The target is the BAR domain of human sorting nexin-5.

Target sequence: VKEVDDFFEQEKNFLINYYNRIKDSCVKADKMTRSHKNVADDYIHTAACLHSLALEEPTVIKKYLLKVAELFEKLRKVEGRVSSDEDLKLTELLRYYMLNIEAAKDLLYRRTKALIDYENSNKALDKARLKSKDVKLAEAHQQECCQKFEQLSESAKEELINFKRKRVAAFRKNLIEMSELEIKHARNNVSLLQSCIDLFKNN

Starting minibinder: GPDDSLPFARAELEFQQRRLAKLRGGYREYPDNDPVLVEAIEETEERAEELERRLRDSGDEELRAAFERFARELGEYLAEWEARRRRQ

Nothing here is measured: all structures and binding effects are computational predictions.

## Mutant 1: E29Q, D60W, F70L

In the starting binder, Glu29 touches target Gly80 and Arg81, Asp60 pairs with target Arg110, and Phe70 rests on target Tyr109. The variant with all three edits is predicted to bind worse. It has no reliable modelled pose, so losing the salt bridge or the aromatic packing is only a possible cause.

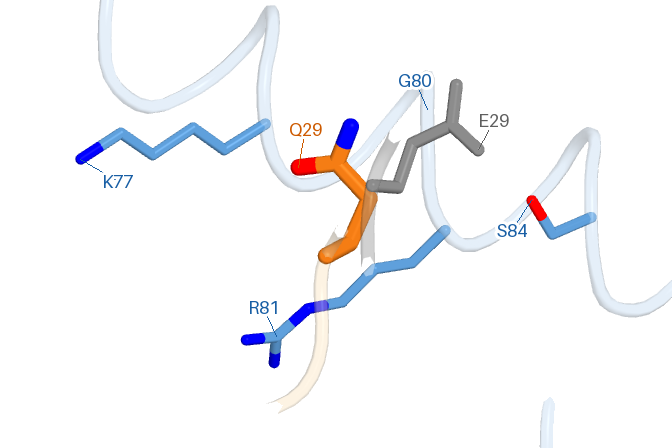
E29Q beside target Lys77, Gly80, Arg81 and Ser84, with the old side chain gray, the new one orange and target residues blue. The close-ups each come from a single predicted structure, whose polar contacts are dashed; the description keeps to bonds found in a majority of the models.

## Mutant 2: R10E, V36L

Binder Arg10, on helix 1, pairs with target Asp106 near Arg110, while Val36 on helix 2 has no stable contact. In the parent sequence, these edits seem unfavorable to predicted binding, with some doubt. No dependable pose emerges, though Glu10 might repel Asp106. The starting design stays.

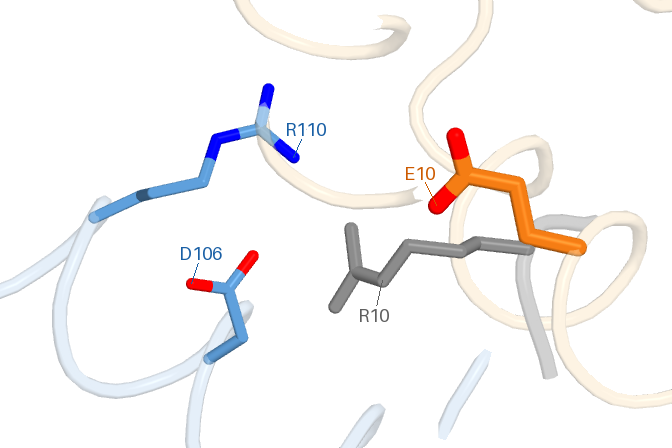
R10E beside target Asp106 and Arg110.

## Mutant 3: S5K, E14Q

On helix 1, Ser5 grazes target Glu159 and Glu14 lies against target Leu99. In silico, the pair should raise affinity greatly, and this becomes the parent sequence.

Lys5 packs against Glu159 and Gln14 keeps Leu99. The binder shifts, bringing its Phe8 onto target Leu107 and Glu159, and its Asp4 onto target Leu152. Removing a charge beside leucine or adding a positive one near glutamate could help, but the two effects aren't separated.

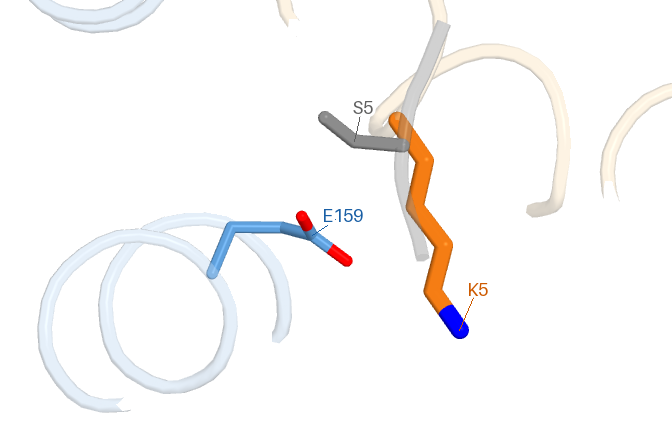
S5K beside target Glu159.

## Mutant 4: F15E, E29Y

Phe15 on helix 1 covers target Glu92, Tyr96 and Leu99, and the binder's loop residue Glu29 meets target Gly80, Arg81 and Ser84. This variant is expected to bind far worse.

Glu15 loses Leu99 and sits near the like-charged Glu92, a plausible double penalty. Tyr29 trades the Ser84 hydrogen bond for one to target Arg76 and may share the blame.

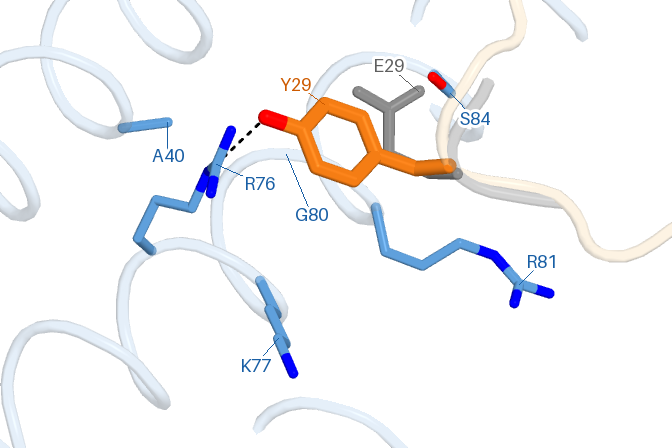
E29Y among target Arg76, Gly80, Arg81 and Ser84.

## Mutant 5: A11Y, G26Q

Binder Ala11 sits on target Leu99, and Gly26 in the loop skims target Lys37 and Ser84. Placed in the parent sequence, the edits appear strongly unfavorable to computed binding.

Tyr11 additionally reaches target Glu102, Ala103 and Asp106, and Gln26 hydrogen-bonds to Ser84. However, binder Pro7 and Phe8 lose some packing, so the added bulk may disturb how helix 1 sits.

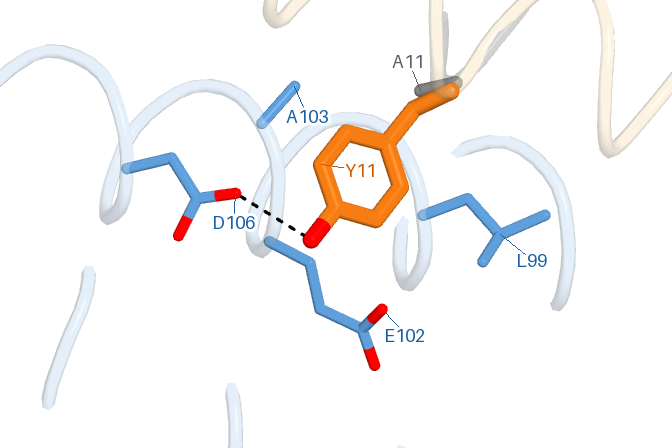
A11Y among target Leu99, Glu102, Ala103 and Asp106.

## Mutant 6: K5S, R28E

Binder Lys5 touches target Glu159, while Arg28 in the loop has no regular partner. By the computation, these edits should lower affinity sharply. There is no trustworthy pose to explain why, or to distinguish the return to serine from the charge reversal.

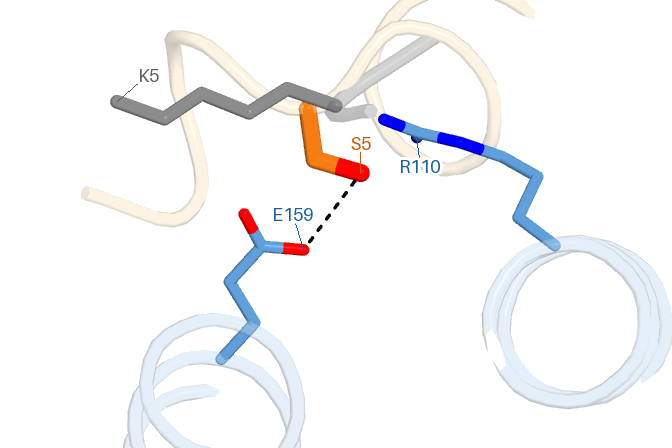
K5S near target Arg110 and Glu159.

## Mutant 7: D4W, F15V

Binder Asp4 touches target Leu152 and Ser155, and Phe15 spans target Glu92, Tyr96 and Leu99. The variant is predicted to bind about equally and isn't kept.

Trp4 adds target Leu107 and Glu159, while Val15 retains Tyr96 and Leu99. A smaller hydrophobic residue may suffice at 15, or a gain and a loss may cancel.

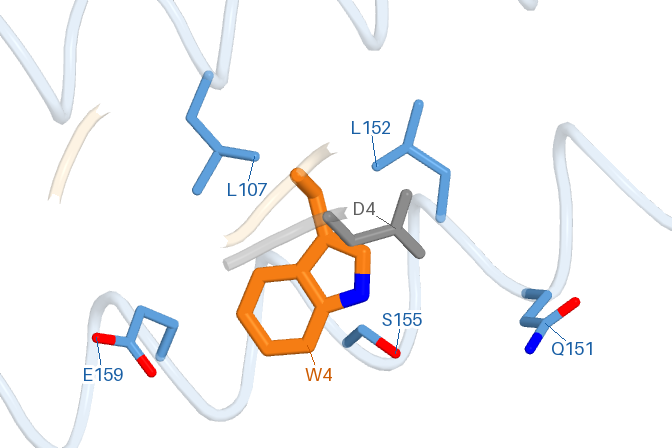
D4W among target Leu107, Leu152, Ser155 and Glu159.

## Mutant 8: D4L, G26K, Y27W

Binder Asp4 meets target Leu152 and Ser155, and Gly26 makes only glancing contact. Tyr27 lies on target Ser84, Asp87 and Leu88, hydrogen-bonding to Asp87. Together the edits seem inconsequential for modelled binding, so the parent sequence stands.

Leu4 keeps the same neighbors. Trp27 loses its hold, but Lys26 takes over those three partners and forms a salt bridge with Asp87, perhaps compensating.

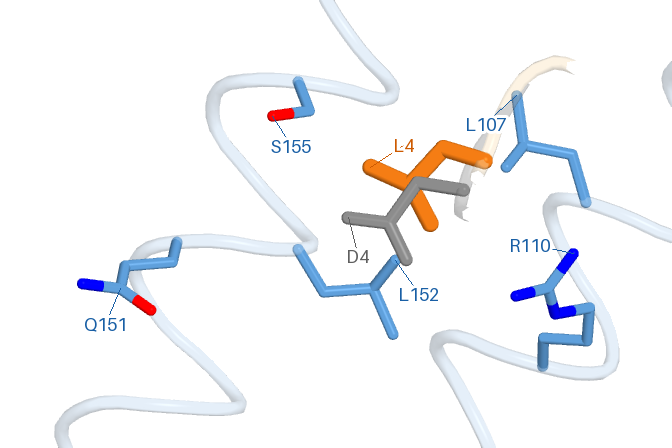
D4L near target Leu107, Leu152 and Ser155.

## Mutant 9: F15I, E29D, A40Y

Binder Phe15 contacts target Glu92, Tyr96 and Leu99; Glu29 contacts target Gly80, Arg81 and Ser84; and Ala40 on helix 2 touches target Leu88. In silico, the edits should leave affinity about the same, and none is carried forward.

Ile15 holds Tyr96 and Leu99, Tyr40 stays on Leu88, and the shorter Asp29 disengages. New hydrogen bonds from binder Gly26 and Tyr27 may offset that loss.

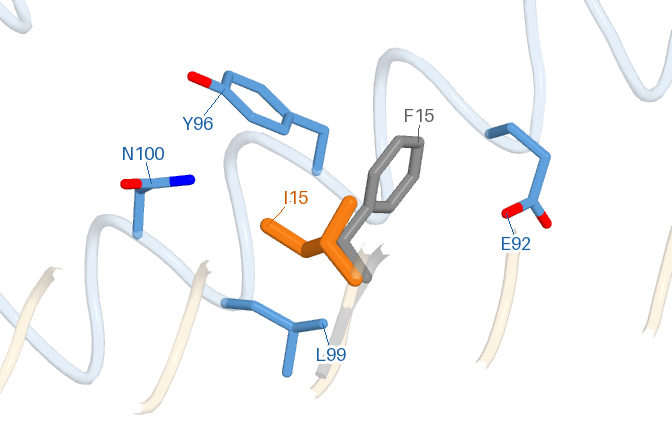
F15I among target Glu92, Tyr96, Leu99 and Asn100.

## Mutant 10: K5G, Q16R, V36L

Binder Lys5 meets target Glu159, Gln16 has no lasting contact, and Val36 now touches target Leu181. This variant is predicted to bind better and becomes the parent sequence.

Leu36 stays on Leu181, Arg16 brushes target Tyr96, and binder Arg19 gains a salt bridge to target Glu92. That bridge or a snugger leucine may explain the gain. Gly5 hardly reaches Glu159, suggesting the lysine contact is dispensable.

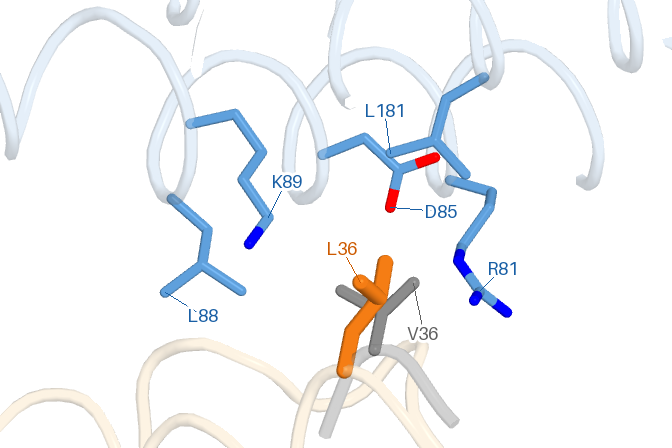
V36L near target Asp85, Leu88, Lys89 and Leu181.

## Mutant 11: R28P, P31R

In the binder's loop, Arg28 lies near the like-charged target Lys37, and Pro31 has no consistent partner. The edits appear to make little difference to predicted binding and are dropped. Neither new residue engages the target, which suggests these side chains matter little.

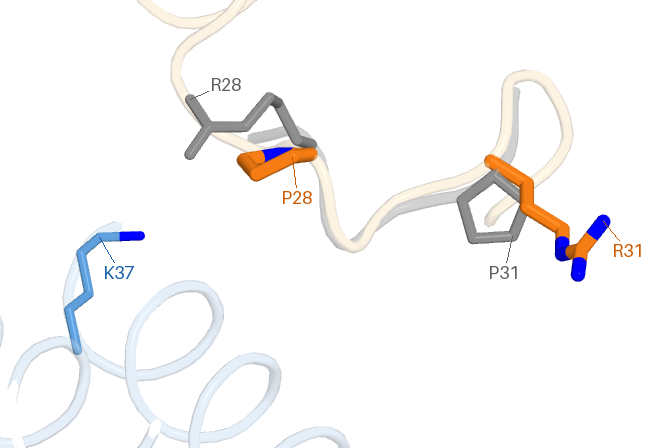
R28P and P31R with target Lys37.

## Mutant 12: P7T, E12M, K22Y

Along helix 1, Pro7 nestles among target Ala103, Asp106, Leu107 and Arg110. Glu12 hydrogen-bonds to target Tyr96, and Lys22 bridges target Asp87 and Glu92. Computationally, replacing all three should lower affinity a great deal.

Thr7 keeps only Ala103 and a hydrogen bond to Arg110, while Met12 and Tyr22 scarcely reach the target. Lost packing and lost polar pairing could both contribute.

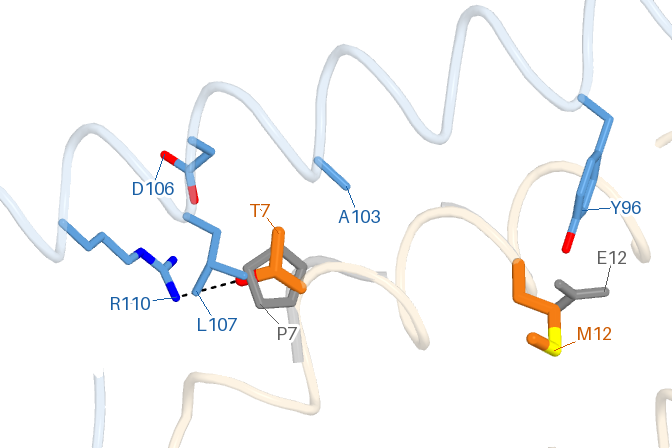
P7T and E12M with target Tyr96, Ala103, Asp106, Leu107 and Arg110.

## Mutant 13: R18H, L37F

Binder Arg18 pairs with target Glu92 but also presses against the positive target Arg95. Leu37 on helix 2 has no stable target contact. The variant is expected to bind slightly better and becomes the parent sequence.

His18 hydrogen-bonds to both Glu92 and Arg95, plausibly easing charge repulsion. Phe37 stays off the interface, though an indirect contribution is possible.

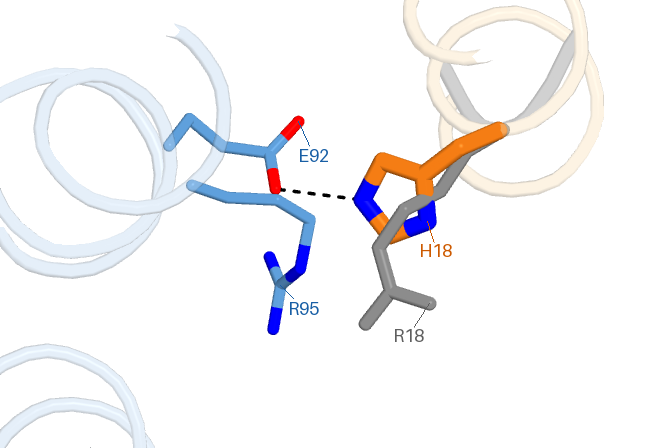
R18H beside target Glu92 and Arg95.

## Mutant 14: R19V, G26Y

Binder Arg19 forms a salt bridge with target Glu92, and Gly26 lightly touches target Lys37 and Ser84. In the parent sequence, these edits look highly unfavorable to predicted binding.

Val19 touches Glu92 but cannot pair with its charge. Tyr26 settles on target Ser84, Asp87 and Leu88, while the pose shifts and binder Pro7 leaves target Leu107 and Arg110. The missing bridge, the displacement or both may be responsible.

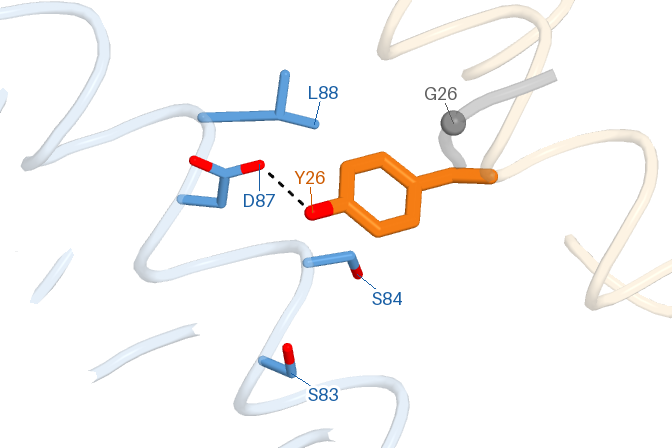
G26Y among target Ser83, Ser84, Asp87 and Leu88.

## The resulting design

Mutant 13 is the best overall and is predicted to bind far better than the start. It carries S5G, E14Q, Q16R, R18H, V36L and L37F.

Final sequence: GPDDGLPFARAELQFRQHRLAKLRGGYREYPDNDPLFVEAIEETEERAEELERRLRDSGDEELRAAFERFARELGEYLAEWEARRRRQ

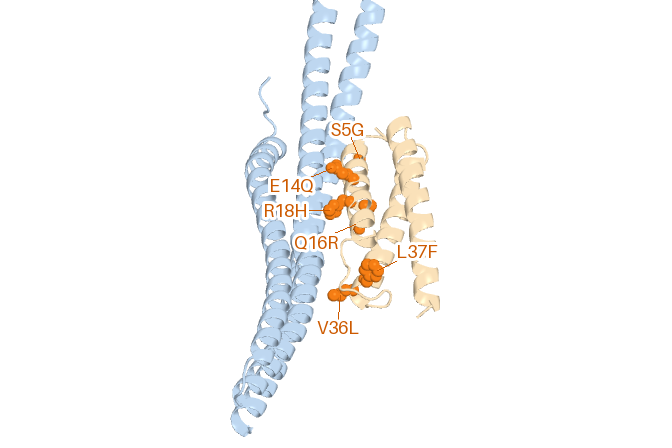
The final complex, with the target pale blue, the binder pale orange and side chains that differ from the start as orange spheres.

The predictions favor a helix 1 with a nonpolar face against the target stretch from Tyr96 to Leu107. That means compact Pro7 and Ala11, aromatic Phe8, and a hydrophobic residue at 15, where valine and isoleucine also appear tolerated. Around this face they favor polar partners: binder Glu12 for target Tyr96, His18 for target Glu92 and Arg95, and positive Arg19 and Lys22 for target Glu92 and Asp87. The binder's loop adds hydrogen bonds from Tyr27, Glu29 and Tyr30 around target Ser84, and its Leu36 covers target Leu181.

They argue against an acid at binder position 15 and perhaps 10, bulk at 11, and removing the positive charges at 19 and 22. These lessons come from combined edits, so each is an inference. Be especially wary of a larger side chain that gains local contacts while helix 1 loses its own.